Fitting a small helical binder to a MarR-type protein

How do you grip a protein surface that mixes glycines, which have no side chain to hold, with oily methionines, a histidine and scattered charges? That is the problem posed by this site on an HTH marR-type domain-containing protein from Actinomycetes. Our candidate is a minibinder of 76 residues. All the structures and binding verdicts here come from prediction rather than experiment.

The target sequence: MTIENPRPGPPETSPSIVLLTLAHRIEAELGTALTPLGLTVSRLGLLGHIAGVPGASFSDLARMSGITVQSVHTAVKALSGAGLVRDNTARAGSASAIEITSEGARLMREAMKAVAGVDERLFGPDADPIQRQVADAVRAAFGGPPRP

The starting binder: SGSDEAIKKELAKQLIKYSGIILAAFSYFVKEADSLEEKEKVLKISKKNVKNLFTSVGLDKEAKEMQDAMRRVVYN

Here is the predicted structure of the unmutated complex.
Amino acid sequence: MTIENPRPGPPETSPSIVLLTLAHRIEAELGTALTPLGLTVSRLGLLGHIAGVPGASFSDLARMSGITVQSVHTAVKALSGAGLVRDNTARAGSASAIEITSEGARLMREAMKAVAGVDERLFGPDADPIQRQVADAVRAAFGGPPRP
Amino acid sequence: SGSDEAIKKELAKQLIKYSGIILAAFSYFVKEADSLEEKEKVLKISKKNVKNLFTSVGLDKEAKEMQDAMRRVVYN
Repeated sequence: MTIENPRPGPPETSPSIVLLTLAHRIEAELGTALTPLGLTVSRLGLLGHIAGVPGASFSDLARMSGITVQSVHTAVKALSGAGLVRDNTARAGSASAIEITSEGARLMREAMKAVAGVDERLFGPDADPIQRQVADAVRAAFGGPPRP
Repeated sequence: SGSDEAIKKELAKQLIKYSGIILAAFSYFVKEADSLEEKEKVLKISKKNVKNLFTSVGLDKEAKEMQDAMRRVVYN
């Protein structure tokens, strides 16, 4: 028994599909890295907006985060219960007074260390050469946040 | 072409999804800075990068909101 059929070379791959697949993998890796901190990618993003836009309304936070107002309410309740934010909103319809706490800020710093670890694994010097080239192209084309 | 607009729209959705993490990273780097001068240097670079990235996919309003948030982190 002999394998006489040459395997066809890899099919030409859509750059859009490859990039979306990589993006989903990156999000999964970020989610896994954040789990020990009791965070999701979505909740880390919400903490970032709360820290950056003190007093943002729930509808502003929903728009900035790309989620529903109800989802913001649920997430803020969970974050407040964990001591990561303080919800000073006293009345329905009033401007929000959501603030990050010192524990929220500390947890955000730990989360950013975890994110940096994912970046190093996926795009650092020991990463797949193709992934390194993708990261280099992104930084060259769009600029990234300043490095620490 | 029409496919270019669809790609930009999908990239804009993904960028909005991660925009809060971008602010978290900015806040982290600013807190590591030792002086207002260093914070202002980081701010200048970050505002330019956010402007370029967000406007490339049609998020001009969101770019301004992000830049305003970054300024508040430095100067509040």

The binder's first helix supplies most of the starting interface, while its second reaches the target near F142 and its third meets target R63. Each mutant is built on and compared with the current lead, initially the starting binder. Substitutions are always in the binder.

What happens with K17R and S19P in the first helix? K17 forms a salt bridge with target E27, and S19 hydrogen-bonds to target H49 and the backbone of M64. The mutant is predicted to bind worse, and no reliable pose emerges. Proline removes the hydroxyl and can distort a helix, though its effect cannot be separated from the arginine's.

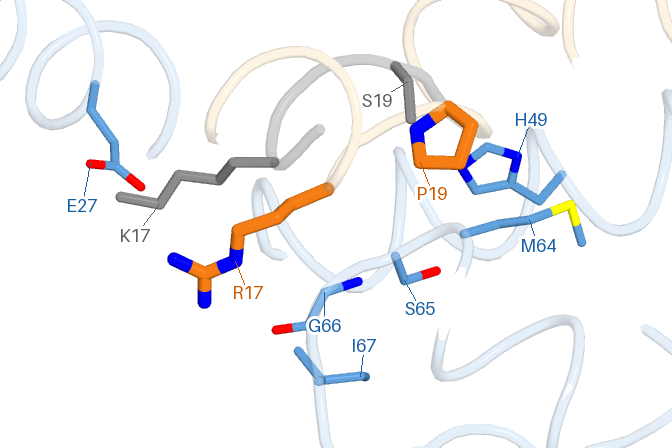
K17R and S19P overlaid on the lead's pose near target E27, H49 and M64, with old side chains gray, new ones orange and target residues blue. Only one of the repeated predictions is pictured each time, with dashes for its possible hydrogen bonds; the description keeps to bonds found in a majority of the models.

What about G20A, where the binder's backbone hydrogen-bonds to target H49? This is expected to be a weaker binder, with no convincing placement on the target. The helix probably lies so close to the target here that even a methyl group crowds it.

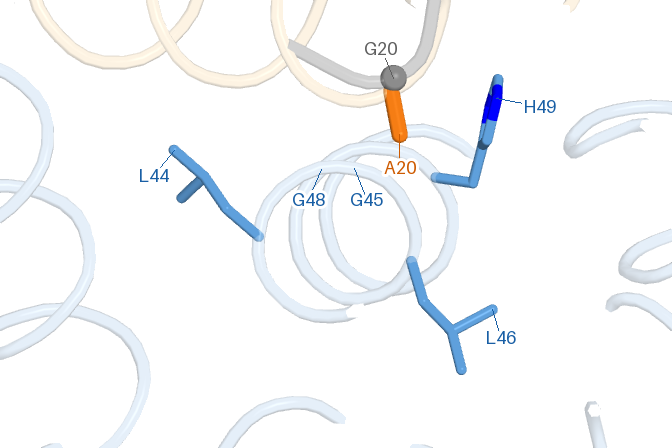
G20A overlaid on the lead's pose beside target G45, G48 and H49.

How does G20Q fare, putting a flexible, polar side chain at that same contact with target H49? Predicted binding is worse, and the pose is uncertain. Glutamine can form hydrogen bonds, but it likely lacks the room to use them.

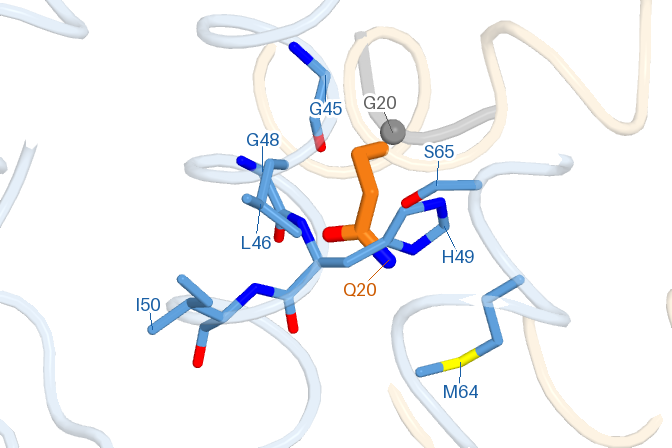
G20Q overlaid on the lead's pose near target G45, H49 and M64.

What comes of pairing Y28R with S46T? Y28, in the first helix, rests on target R109 and M112, while S46, in the second, has no consistent partner. Predicted binding is about the same, so neither is kept. The arginine grazes target M112, K113 and A116, and the threonine brushes F142 and G143. Binder N49 gains a hydrogen bond to the backbone of target A141, which may help offset the lost ring.

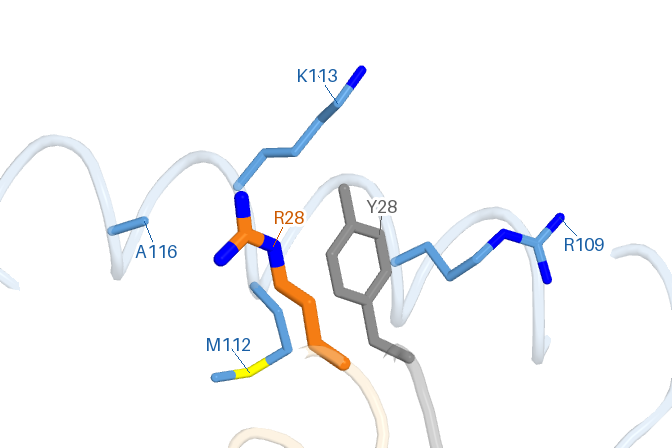
Y28R beside target R109, M112, K113 and A116.

And K31E together with A69T? K31, in the first helix, makes no lasting target contact, and A69, in the third, only skims target G52 and V53. This mutant is predicted to bind better and becomes the current lead. T69 settles against target G52, E31 just reaches target R109, and binder I21 picks up target V41. Threonine may fill a small gap, and glutamate should suit a nearby arginine better than lysine does, but either could account for the gain.

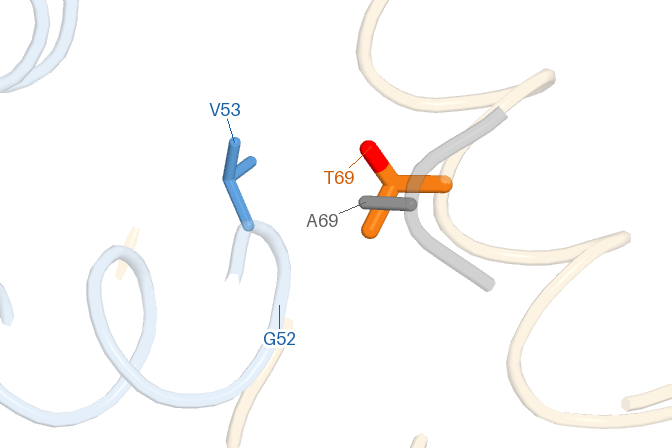
A69T beside target G52 and V53.

What does G20V do at the glycine whose backbone bonds to target H49? It is expected to make a far weaker binder. No dependable pose is found, plausibly because valine branches right next to the backbone, where space seems scarce.

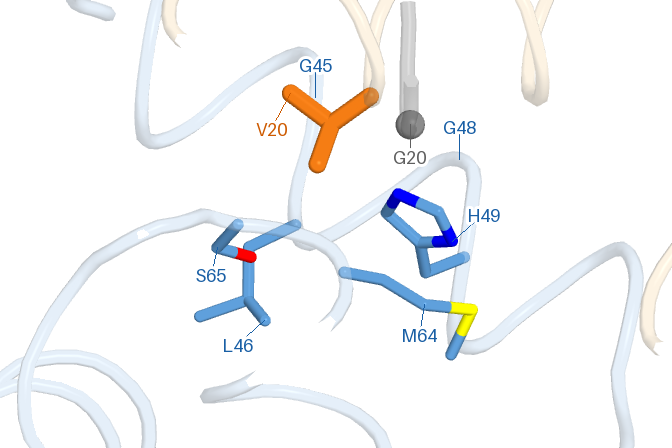
G20V near target G45, G48 and H49.

How do E65L and R72M affect the third helix's contribution? E65 makes a salt bridge with target R63, and R72 lightly touches target G52 and V53. The mutant is predicted to bind far worse and cannot be placed with confidence. Leucine cannot replace the charge pairing, a likely cost, although R72M may also contribute.

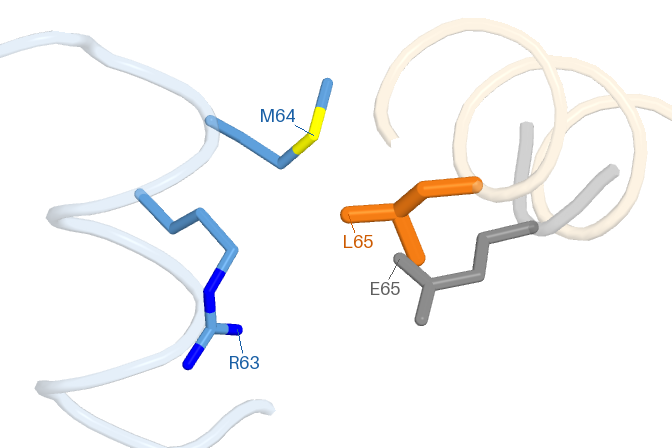
E65L beside target R63 and M64.

What if S19N and G20S arrive together? Both original residues hydrogen-bond to target H49, and S19 also bonds to the backbone of target M64. Predicted binding is far worse, with no trustworthy pose. Staying polar is apparently not enough: asparagine changes the reach of the bonding group, and serine adds bulk where glycine had none.

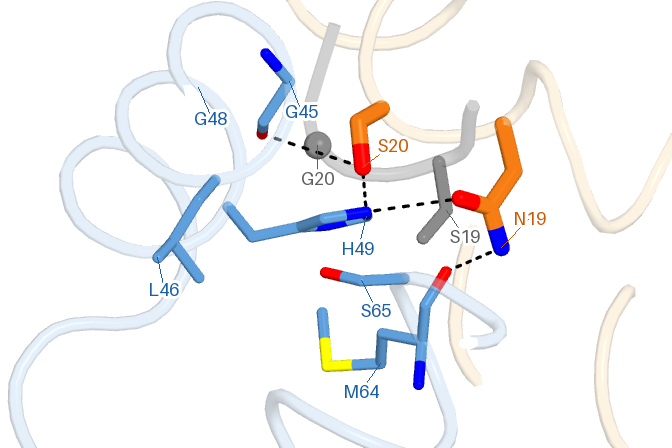
S19N and G20S near target G45, H49 and M64.

Does T69N change anything where threonine rests on target G52? The mutant is expected to bind about as well, and T69 stays. The pose shifts, with N69 lying against target V53 and binder L23 taking up target G52. Contacts gained and lost elsewhere may roughly cancel.

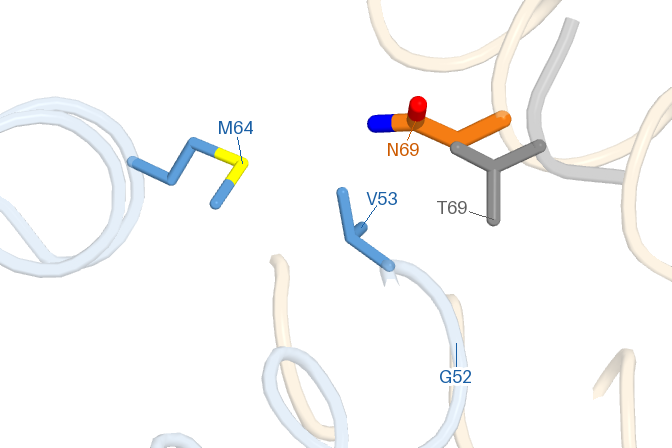
T69N near target G52, V53 and M64.

What is the effect of A24Y, at a first-helix alanine nestled against target M108 and M112? The result is predicted to be a much weaker binder, without a well-defined pose. Methionines often welcome aromatic rings, but the space here probably fits little more than a methyl group.

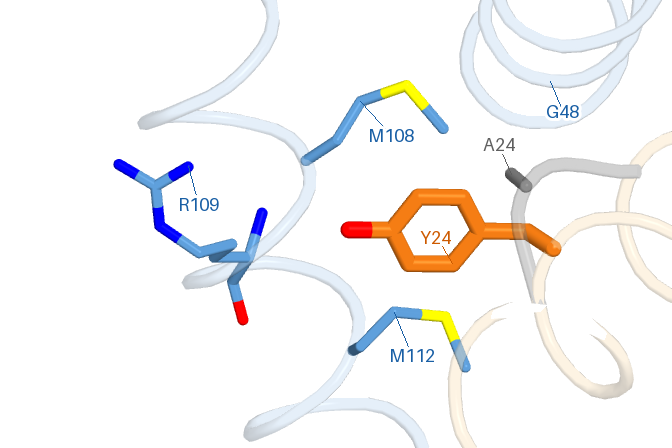
A24Y among target G48, M108 and M112.

How about S19E with Y28R? S19 bonds to target H49 and the M64 backbone, while Y28 now leans on target M112 and K113. The pair is predicted to bind far worse, leaving the pose unresolved. Since Y28R was tolerated alongside S46T, suspicion falls on glutamate, which is longer than serine and cannot donate its hydrogen bond. This mutant does not isolate it, however.

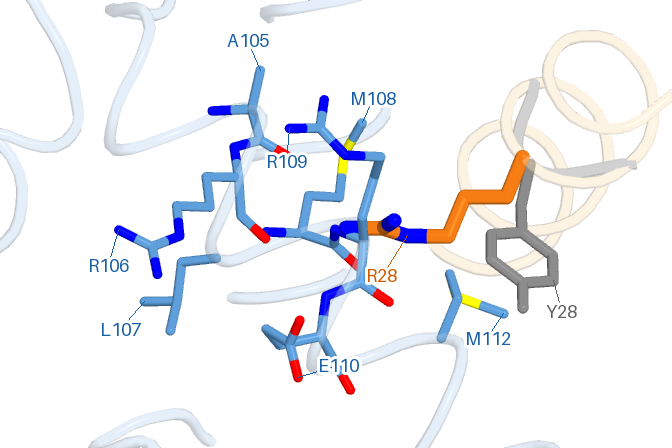
Y28R overlaid on the lead's pose near target M108, R109 and M112.

What follows from I21Y, where the first helix meets target V41 and L44? The mutant is expected to be a weaker binder. Tyrosine keeps target L44 and reaches L30 and V115, but gives up V41. Reaching farther need not mean fitting better, and a bulky ring with a polar tip may sit awkwardly in this oily patch.

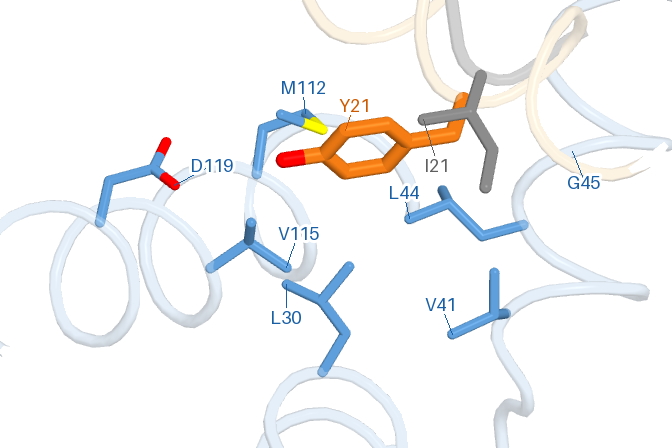
I21Y among target L30, V41, L44 and V115.

Does A25Q matter, at a first-helix position that only grazes target M112? It is predicted to bind better and joins the current lead. Glutamine itself still only grazes that methionine, so its own contacts do not explain the gain. Elsewhere, binder Y28 regains target R109, and binder V42 and I45 meet target P146, suggesting a subtle resettling.

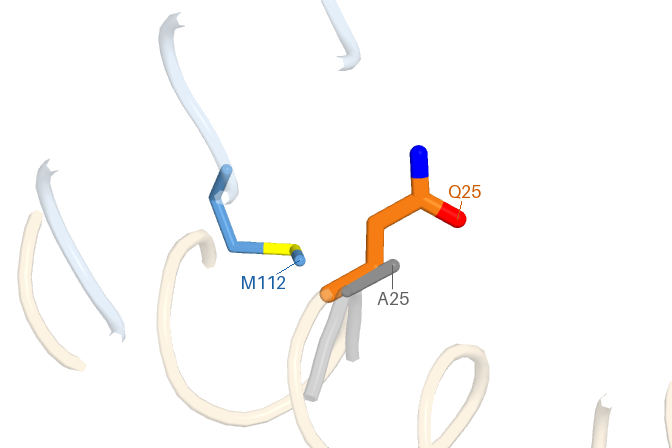
A25Q beside target M112.

What happens when Y28V replaces the ring lying across target R109, M112 and K113? Predicted binding is essentially unchanged, and the tyrosine stays. Valine still touches target R109 and M112, so a smaller nonpolar side chain seems sufficient, even though some contacts with the target's tail disappear.

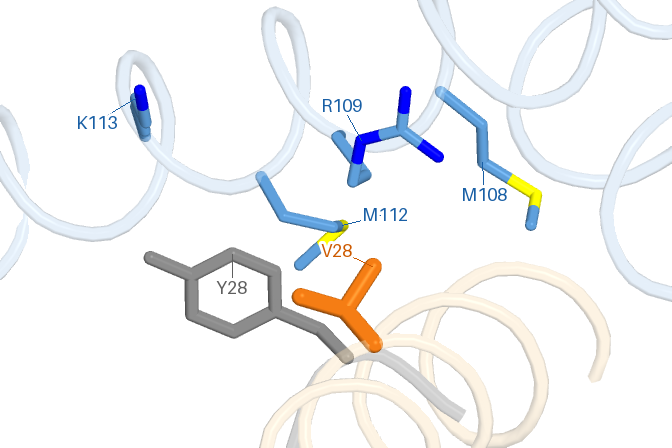
Y28V near target R109, M112 and K113.

How does T69L compare with the threonine against target G52? It is predicted to bind far worse. Leucine moves onto target V53, while binder A24, Y28 and V42 lose target M108, K113 and P146, respectively. Asparagine also moved to V53 without penalty, so the likelier trouble is leucine's larger, wholly nonpolar side chain disturbing the wider fit.

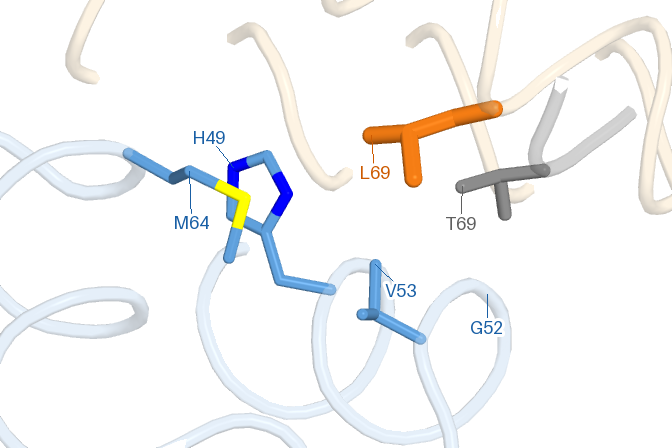
T69L near target H49, G52 and V53.

What of G20Y, which puts a ring at the backbone contact with target H49? A far weaker binder is expected, and no credible pose appears. Small, polar, branched and aromatic replacements have now all fallen short, consistent with there being no room for a side chain.

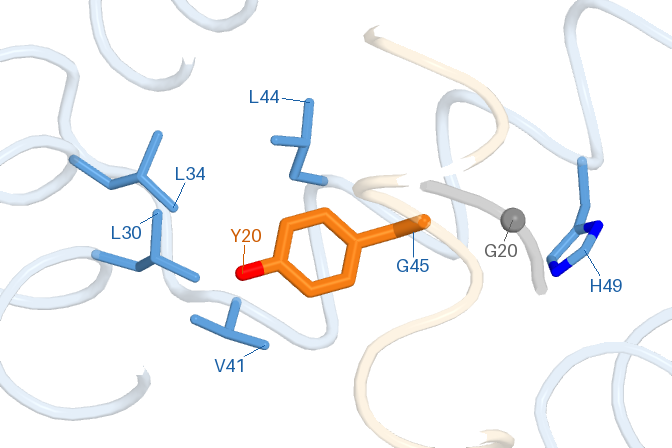
G20Y near target L44, G45 and H49.

Where do Y18M and L53V leave things? Y18, in the first helix, touches target V41, and L53, in the second, touches target F142. Predicted binding holds about level, and neither is adopted. M18 has no stable partner, while V53 still reaches target F142. The tyrosine contact appears dispensable, and valine may preserve enough of leucine's oily surface.

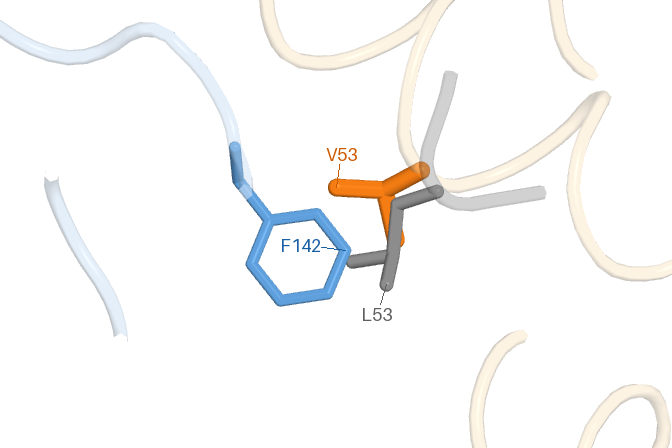
L53V beside target F142.

What does Y28M make of the tyrosine's place on target R109, M112 and K113? This mutant is expected to bind much as the lead does, so Y28 remains. Methionine keeps only target M112, while binder I21 gains that same residue and binder L23 gains target H49. The ring again looks optional.

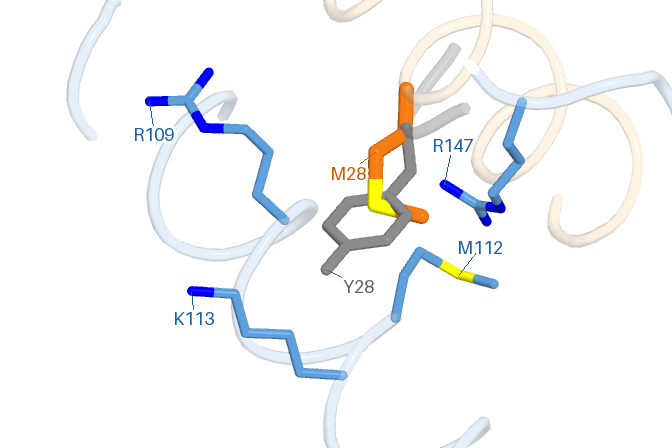
Y28M near target R109, M112 and K113.

And S27I, at a first-helix serine with no regular target contact? The mutant is predicted to bind better and becomes the current lead. Isoleucine lies against target A51 and M108, and binder I21 and L23 gain target M112 and G52, respectively. A couple of second-helix contacts are lost, but extending the nonpolar face of the first helix probably outweighs them.

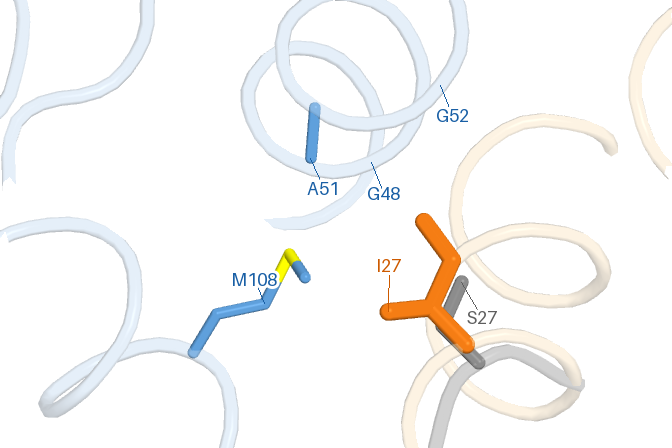
S27I near target G48, A51, G52 and M108.

The best design overall carries A25Q, S27I, K31E and A69T. It has a confidently modelled interface and is predicted to bind far better than the start.

Its sequence: SGSDEAIKKELAKQLIKYSGIILAQFIYFVEEADSLEEKEKVLKISKKNVKNLFTSVGLDKEAKEMQDTMRRVVYN

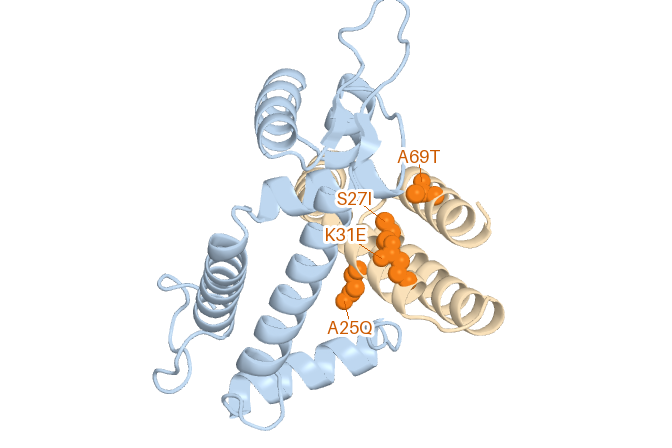
The final complex, with the target pale blue, the binder pale orange and side chains that differ from the start as orange spheres.

What does this target want? The predictions favor a first helix that can lie very close to it, with glycine at binder position 20 and serine at 19 bonding to target H49, and the serine also reaching the backbone of target M64. Around them, they favor nonpolar side chains of fitting size: isoleucine at 21 for target L44 and M112, alanine at 24 for M108 and M112, and isoleucine at 27 for A51 and M108. Glutamine is preferred to alanine at 25, for unclear reasons.

Toward the edges, the favored design pairs binder E31 and E65 with target R109 and R63, though neither glutamate was tested alone. Binder position 69 suits a modest polar residue, threonine or asparagine, while 18, 28 and 53 look more forgiving. The predictions argue against any side chain at 20, tyrosine at 21 or 24, leucine at 69 and, on the evidence of paired substitutions, giving up S19 or E65.